# Mutating an antibody Fv against a DUF3297 family protein

The target was a DUF3297 family protein from Comamonadaceae: MNDTTQPQPAPALPDHLSADPRSPHHVAAVFEHDIGIRLNDKERHDVEEYCISEGWVKVPAGKTLDRKGKPLLIKIKGKVEAYYR

The starting Fv, with heavy chain (HC) and light chain (LC) each numbered sequentially: VH: EVQLVESGPALVKPTQTLTLTCSFSGFSLDTDVVFESWIRQPPGKALEWLALIMENDDDDYITYSSSLKTRLTISKDTSKSQVVLTMTNMDPVDTATYYCARLILSADSFDPSFALWGRGTLVTVSS VL: QPVLTQPPSASGTPGQRVTISCSGSSSNIRKTGISWYQQVPGTAPKLLIYGNNKRPSGVPDRFSGSKSATSASLAISGLQSEDEADYYCAALFYGPIITFVFGGGTKLTVL

Co-folded model of the target and the binder:
């Protein structure tokens, strides 16, 4: 009996990723894993979207809502690292 | 270094509309989140925040002082490096020095502060 | 509607330590970064403190800030005659709509 159960490697994290399922930058497969984000070498837990090559993250502005009644996202520029935990 | 310069009329008659322009010059390193803002100060009185505008990917985010929001409009023209404030139905109580300023959220801690101020422009509202 | 309350005046003599308080009208100040501004009469305000206790480059270390859940404090040690000015606390509030609030200001007299 051949026992070759190996875990599927996590897909490479994309350069641009959004947690919003309606975004063109949403990649459902990566969200089957626990994703960590660092901005300027400091881990953040509030990131809704990132782009590594452009160097930014988007985070909610507290309880503030945009004109569509969704959480307002503020873009913060810096060095972005994404990784699986 | 970024410099902010306010321009507009020194004298406005009651009921008229005030239009103020804030012009930006110089270079900045843009690692922070920046809101363009207007603040006023009546002679001998406290600072009063009026409006904020932040460039955003979809729509600019705009907010006003709740007590004055029906009289205020803020807009930004990035091609001219300008922010414009319009305030309708001016009254003698609106006599104040009007400042443009930048509210900066630090990238590392997200702490807001007015780090950059224009020198202000006095607007007198009188018949 | 958030309000930041300051005493209208404070005073001290050269070399003393003076504190200026800033009280919030709600528990929201607990999670809010307080900033402080100095305004010499006839001039624009100048940033002294941000994020409750951080000094921008160029501000002397005799200016310091602190914060509790319901209040903030600006301390000026080694008081100098040129410290005579108006001082404002302020904060950005992230309610459903972003608002910014200044305190009423404190006139500091150096005796």
């Amino acid at each position: 009996m051949n026992d070759t159960t190996q875990p599927q490697p996590a897909p490479a994290l994309p350069d641009h990723l959004s947690a919003d399922p309606r975004s063109p930058h949403h990649v459902a497969a990566v969200f089957e894993h626990d994703i960590g984000i660092r901005l300027n070498d400091k881990e953040r837990h509030d990131v809704e979207e990132y782009c590594i090559s452009e160097g930014w993250v988007k985070v909610p502005a507290g309880k503030t809502l945009d004109r569509k009644g969704k959480p307002l996202l503020i873009k913060i520029k810096g060095k972005v690292e994404a990784y699986y935990r | 270094e970024v410099q902010l310069v306010e321009s507009g009329p020194a004298l406005v008659k009651p009921t008229q509309t005030l239009t103020l322009t804030c012009s930006f010059s110089g270079f900045s390193l843009d690692t922070d989140v920046v809101f363009e803002s207007w603040i006023r100060q009546p002679p001998g009185k406290a600072l009063e925040w009026l409006a904020l505008i932040m460039e955003n990917d979809d729509d600019d985010y705009i907010t006003y002082s709740s007590s004055l929001k029906t009289r205020l409009t803020i807009s930004k023209d990035t091609s001219k490096s300008q922010v414009v404030l319009t305030m309708t139905n001016m009254d003698p109580v609106d006599t104040a020095t009007y400042y443009c300023a930048r509210l900066i959220l630090s990238a590392d801690s997200f702490d807001p502060s007015f780090a950059l101020w224009g020198r202000g422009t006095l607007v007198t509202v009188s018949s | 509607q958030p309000v930041l309350t300051q005493p209208p005046s404070a005073s001290g003599t050269p070399g003393q330590r003076v504190t200026i308080s800033c009280s919030g009208s709600s528990s929201n100040i607990r999670k809010t970064g307080i900033s402080w501004y100095q305004q010499v009469p006839g001039t624009a305000p100048k940033l002294l403190i941000y994020g409750n206790n951080k000094r921008p480059s160029g501000v002397p270390d005799r200016f310091s800030g602190s914060k509790s859940a319901t209040s903030a404090s600006l301390a000026i040690s080694g008081l100098q005659s040129e410290d005579e000015a108006d001082y404002y606390c302020a904060a950005l509030f992230y309610g459903p709509i972003i608002t910014f609030v200044f305190g009423g200001g404190t006139k500091l007299t150096v005796l």

All structures and binding outcomes here are computed predictions, with no measurements behind them.

## HC D57W/D59Q/Y61F/F110W

Predicted binding was far weaker for this candidate than for the starting design, and no reliable complex emerged. Originally, HC Asp57 formed salt bridges with target Lys58 and Lys75, and HC Asp59 with target Arg67. HC Tyr61 lay against target Thr64 and Leu72, and HC Phe110 against target Val59, Ile74 and Ile76. Removing acids that faced a basic surface was plausibly costly, although the added bulk could also have mattered.

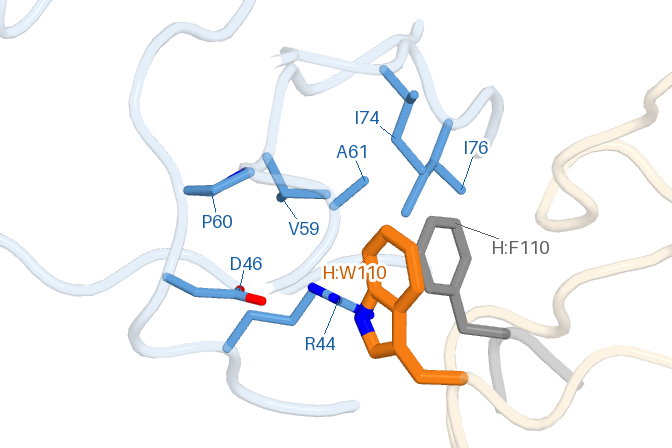
HC F110W near target Val59, Ile74 and Ile76, with the old side chain gray, the new one orange and target residues blue. These views use one predicted model apiece and draw its polar contacts as dashes; the discussion ignores those that don't recur across predictions.

## HC F110L

This mutation was predicted to improve binding, and the candidate became the incumbent. In CDR-H3, phenylalanine had reached target Val59, Ile74 and Ile76, whereas leucine kept only Ile74. The contacts alone did not explain the gain, but a smaller, more flexible hydrophobic side chain may have fitted this strand more comfortably.

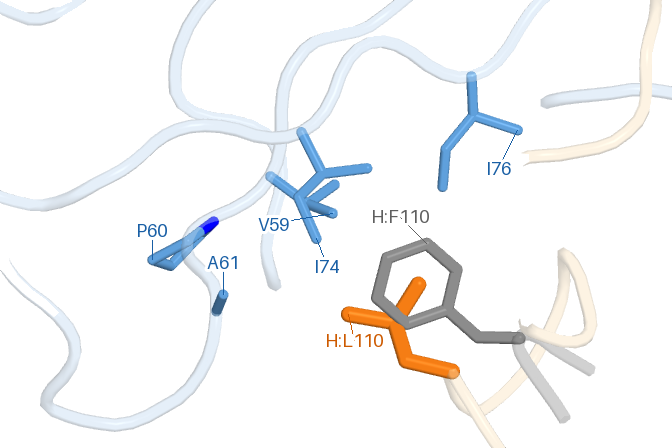
HC F110L beside target Val59, Ile74 and Ile76.

## HC M54Y/D59E/A115V and LC P96I

Predicted binding improved, and all four mutations were carried forward. HC Tyr54 kept methionine's contact with target Ile74 and added a hydrogen bond to the backbone of target Lys75. The longer HC Glu59 lay along target Arg67 while preserving the salt bridge. LC Ile96 retained proline's backbone hydrogen bond with target Leu65 and added hydrophobic packing there.

HC Phe35 also settled against target Ile74, while HC 115 made no lasting contact before or after. Adding packing without sacrificing polar bonds probably helped, though no single mutation could be credited.

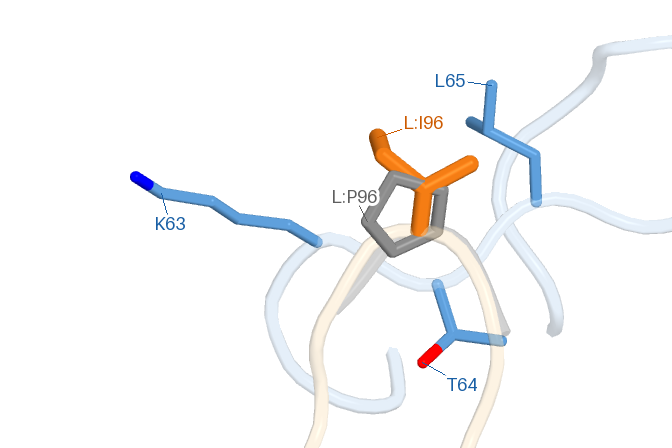
LC P96I beside target Lys63, Thr64 and Leu65.

## HC T31P/N56W

The pair was predicted to impair binding severely. HC Pro31, like threonine, only grazed target Lys77. HC Asn56 had brushed target Leu72 and Leu73, whereas tryptophan lay against target Lys58 and Lys75. Meanwhile, HC Phe35 left target Ile74, and HC Glu59 lost target Arg67 and approached the like-charged target Asp66. Those disruptions apparently outweighed the new packing and a backbone hydrogen bond gained between HC Asp108 and target Arg44.

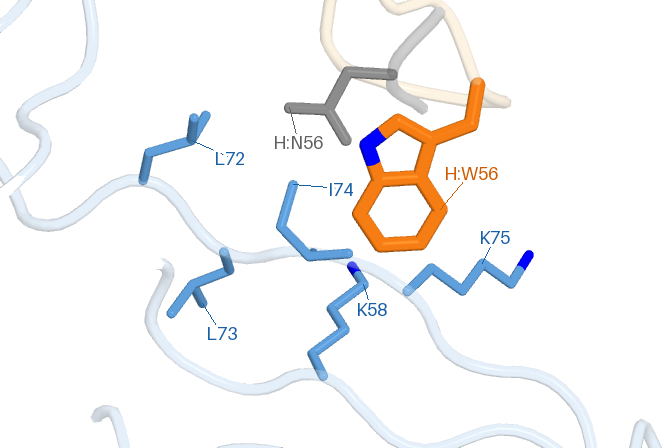
HC N56W near target Lys58, Leu72, Leu73 and Lys75.

## HC Y54G/N56G and LC L92A/I96L

Predicted binding fell sharply, with no dependable pose to inspect. Glycine removed the HC Tyr54 side chain that had engaged target Ile74 and Lys75, and the paired glycines may have loosened CDR-H2. HC Asn56 had been marginal and LC Leu92 had no steady target contact. Whether LC Leu96 could match isoleucine against target Leu65 remained unresolved.

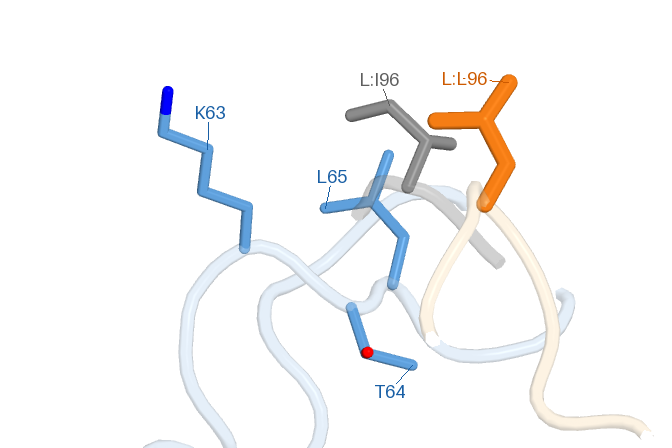
LC I96L beside target Lys63, Thr64 and Leu65.

## HC L110Y and LC G95P

This candidate had much weaker predicted binding and could not be placed with confidence. Tyrosine put a large ring where HC Leu110 had met target Ile74. LC Gly95 had hydrogen-bonded to target Thr64 through its backbone, and proline both lacks an amide hydrogen and restricts backbone shape. Either mutation could have been responsible.

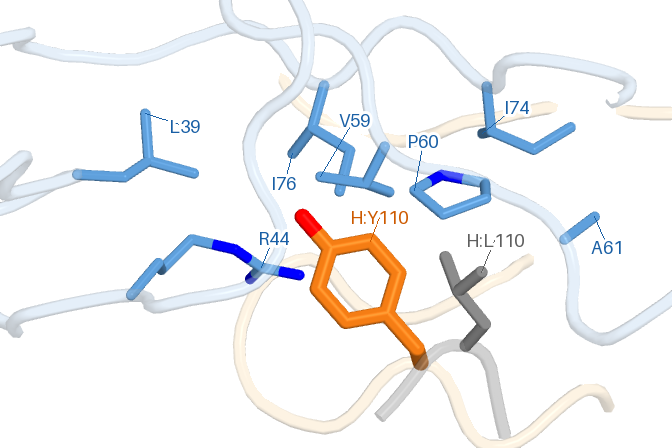
HC L110Y laid onto the incumbent's pose, near target Val59, Ala61, Ile74 and Ile76.

## HC E59Y and LC I96T

Predicted binding was reduced. HC Tyr59 gave up glutamate's salt bridge with target Arg67, instead touching target Leu72 and hydrogen-bonding to the backbone of target Leu73. Neighboring acids rearranged: HC Asp60 took over target Arg67, and HC Asp58 replaced HC Asp57 at target Lys58. The smaller, polar LC Thr96 kept the backbone bond to target Leu65 but lost the packing. The replacement contacts seemingly fell short of the originals.

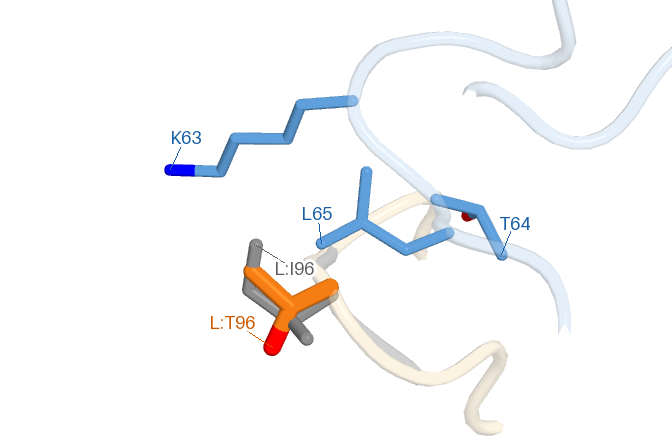
LC I96T beside target Lys63, Thr64 and Leu65.

## LC G95L/I98V

These mutations made predicted binding far weaker. LC Leu95 preserved glycine's backbone bonds with target Thr64, and LC Val98 touched that residue as isoleucine had. Elsewhere, LC Ile96 lost its packing with target Leu65, HC Leu110 moved from target Ile74 to Ile76, and HC Asp108 gained a backbone bond to target Arg44. CDR-L3 may have sat less well, but these modest changes did not account for so large a drop.

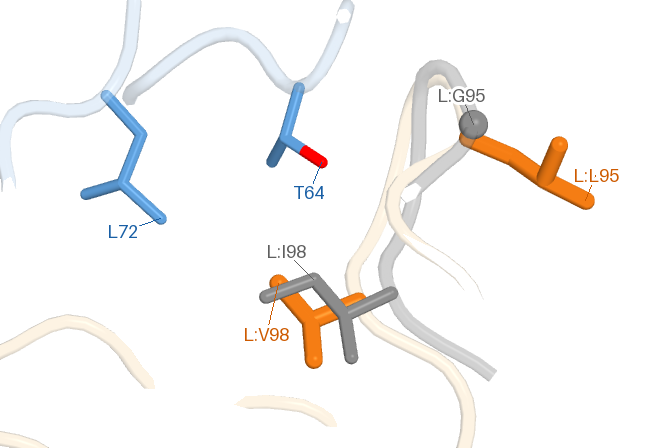
LC G95L/I98V near target Thr64 and Leu72.

## HC T31I/D108Q/L110V and LC I96P

A large loss of binding was predicted. The shorter HC Val110 no longer held target Ile74, and HC Phe35 lost it too. Reverting to LC Pro96 left only the backbone bond with target Leu65. HC Ile31 stayed marginal at target Lys77. HC 108 traded faint contact with target Arg44 for faint contact with target Asn40 and Lys42, while HC Ala107 lost its backbone bond to that arginine. Thinner packing at both hydrophobic sites was a likely contributor.

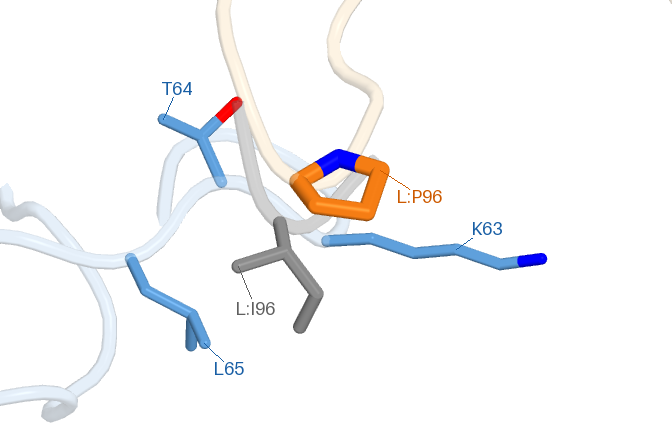
LC I96P beside target Lys63, Thr64 and Leu65.

## HC Y54R/L110F

Predicted binding was much weaker, and the complex had no trustworthy arrangement. Both replaced residues had touched target Ile74. Arginine also brought positive charge toward target Lys75, where tyrosine had bonded to the backbone. Since the starting design had accommodated HC Phe110, charge repulsion was a reasonable suspect, though it was not tested alone.

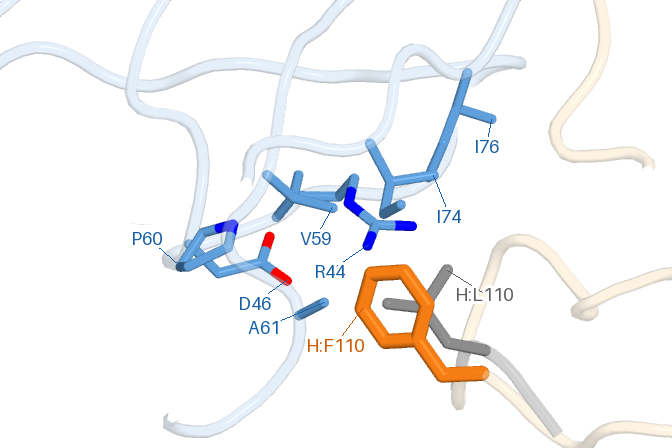
HC L110F laid onto the incumbent's pose, near target Val59, Ile74 and Ile76.

## HC A107P/D108I

This combination was predicted to impair binding greatly. HC Pro107 kept alanine's backbone bond to target Arg44. HC Ile108, replacing an aspartate that had only skimmed that arginine, gained a backbone bond to it and packed against target Lys42. However, HC Glu59 left target Arg67 for the vicinity of target Asp66, and HC Asp58 displaced HC Asp57 at target Lys58. Local gains apparently could not offset the disturbed charge pairing in CDR-H2.

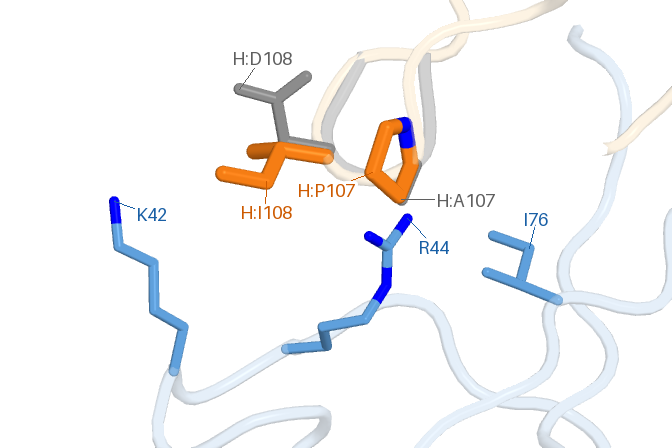
HC A107P/D108I near target Lys42, Arg44 and Ile76.

## HC D30S

Predicted binding was essentially unchanged, so the incumbent stayed. HC Asp30 had made only glancing contact with target Lys77, and serine made no steady contact. In this design, the acid seemed to contribute little.

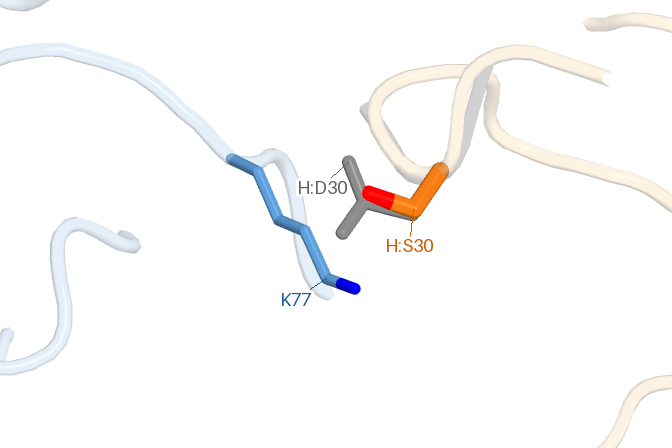
HC D30S near target Lys77.

## HC E36D/A107P

Predicted binding was stronger, making this candidate the incumbent. HC Pro107 preserved the backbone bond to target Arg44 and added packing against target Ile76, while HC 36 had no steady target contact as either acid. Salt bridges formed from HC Asp30 to target Lys77 and from HC Asp108 to target Arg44, and HC Leu110 reached target Ala61.

Proline may have steadied CDR-H3, but HC E36D could have acted indirectly. The contrast with HC A107P/D108I suggested that the neighboring aspartate was worth keeping.

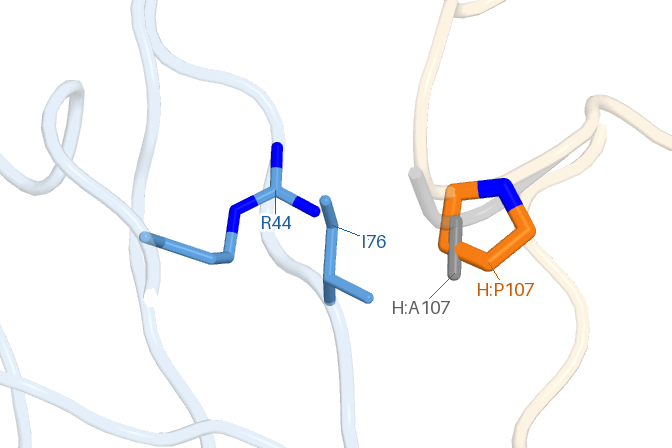
HC A107P beside target Arg44 and Ile76.

## HC Y54H

This single mutation sharply reduced predicted binding. Histidine kept tyrosine's contact with target Ile74 and its bond to the backbone of target Lys75, and even packed against that lysine. Yet the pose shifted: HC Val33 lost target Ile74 and Ile76, and HC Asp30 lost its bridge to target Lys77. Tyrosine's larger, more hydrophobic ring may have held the Fv where CDR-H1 could reach the strand.

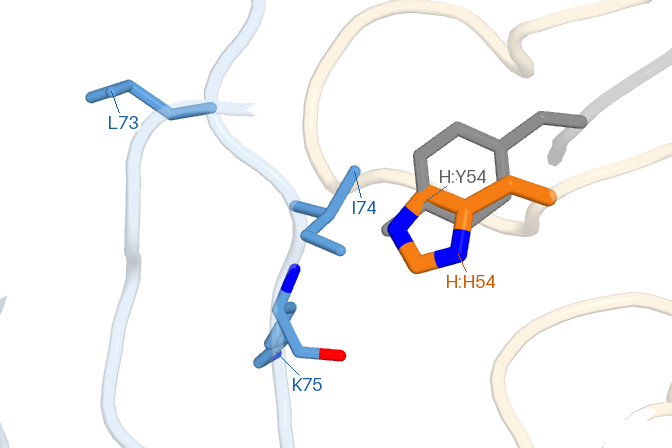
HC Y54H beside target Leu73, Ile74 and Lys75.

## HC Y61L and LC I98T

Predicted binding was weaker. HC Tyr61 had rested against target Thr64 and Leu72, and LC Ile98 against the same threonine, but their smaller replacements only brushed this loop region. The pose moved, with HC Glu59 leaving target Arg67 and nearing target Asp66. HC Asp60 picked up the arginine, and HC Asp58 replaced HC Asp57 at target Lys58. Bulk around target Thr64 probably helped seat the Fv.

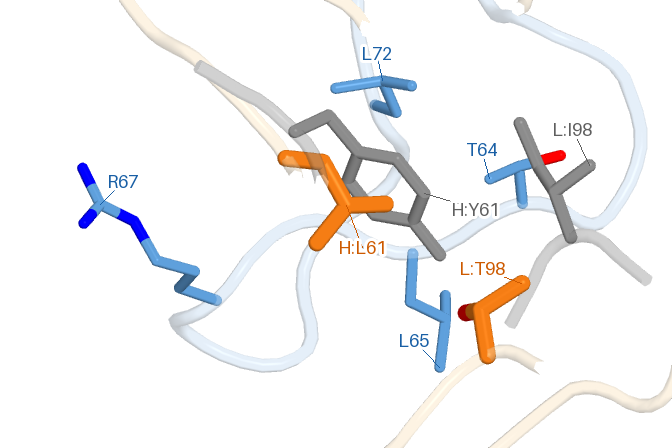
HC Y61L and LC I98T near target Thr64, Leu65, Arg67 and Leu72.

## HC F35Y/Y54K/D57N/L110F

Binding was predicted to be far weaker, and the pose was too uncertain to read. HC Phe35, Tyr54 and Leu110 had all surrounded target Ile74, and HC Asp57 had paired with target Lys58 and Lys75. Reshaping that cluster while adding a positive charge and removing a negative one probably suited this basic strand poorly.

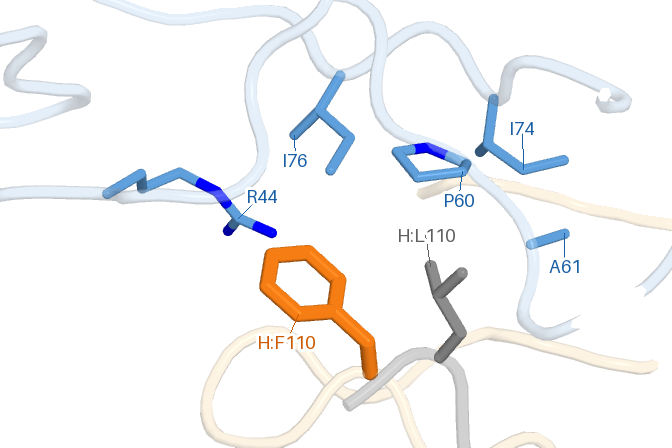
HC L110F laid onto the incumbent's pose, near target Ala61, Ile74 and Ile76.

## HC D111E/F114I and LC T32V/Y94F

Predicted binding stayed about level, and these mutations were not kept. LC Phe94 matched tyrosine's packing with target Ala61 and its backbone bond with target Lys63, suggesting that the hydroxyl was dispensable. The other positions had no steady target contact before or after.

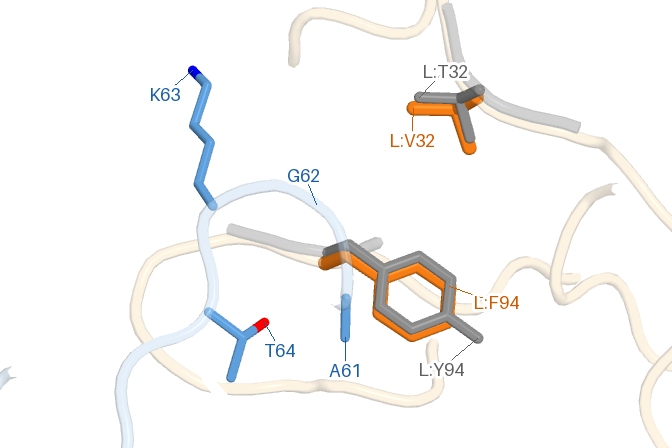
LC T32V/Y94F near target Ala61, Gly62, Lys63 and Thr64.

## What the predictions favor for this target

The best design carried HC E36D/M54Y/D59E/A107P/F110L/A115V and LC P96I, with a confidently modelled interface and far stronger predicted binding than the start.

Its sequence was: VH: EVQLVESGPALVKPTQTLTLTCSFSGFSLDTDVVFDSWIRQPPGKALEWLALIYENDDEDYITYSSSLKTRLTISKDTSKSQVVLTMTNMDPVDTATYYCARLILSPDSLDPSFVLWGRGTLVTVSS VL: QPVLTQPPSASGTPGQRVTISCSGSSSNIRKTGISWYQQVPGTAPKLLIYGNNKRPSGVPDRFSGSKSATSASLAISGLQSEDEADYYCAALFYGIIITFVFGGGTKLTVL

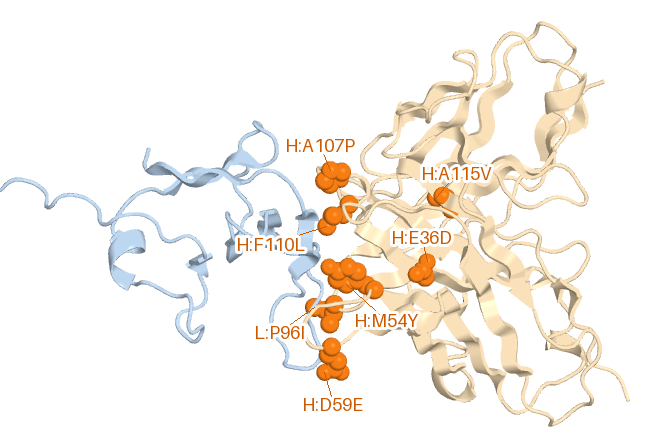
The final complex, with the target pale blue, the Fv pale orange and side chains differing from the start as orange spheres.

The predictions favored well-fitted hydrophobic side chains around target Ile74 and Ile76, supplied by HC Val33, Phe35, Tyr54, Pro107 and Leu110. Single mutations gave the clearest preferences: leucine over phenylalanine at HC 110, and tyrosine over histidine at HC 54.

Around that core, the models favored acids facing the target's basic residues: HC Asp57 at Lys58 and Lys75, HC Glu59 at Arg67, and HC Asp108 at Lys42 and Arg44. HC Asp30 also paired with target Lys77, though it had been dispensable earlier.

Along the target loop from Ala61 to Leu65, the favored arrangement used backbone hydrogen bonds from LC 94 to 96, with an aromatic ring at 94, glycine at 95 and isoleucine at 96. HC Tyr61 and LC Ile98 provided bulk against target Thr64.

The predictions argued against positive charge at HC 54, removing the CDR-H2 acids at HC 57 and 59, replacing LC Gly95, and shrinking the side chains around target Thr64, although these warnings came from combined mutations. They also disfavored new contacts that came at the cost of established packing or brought HC Glu59 toward target Asp66.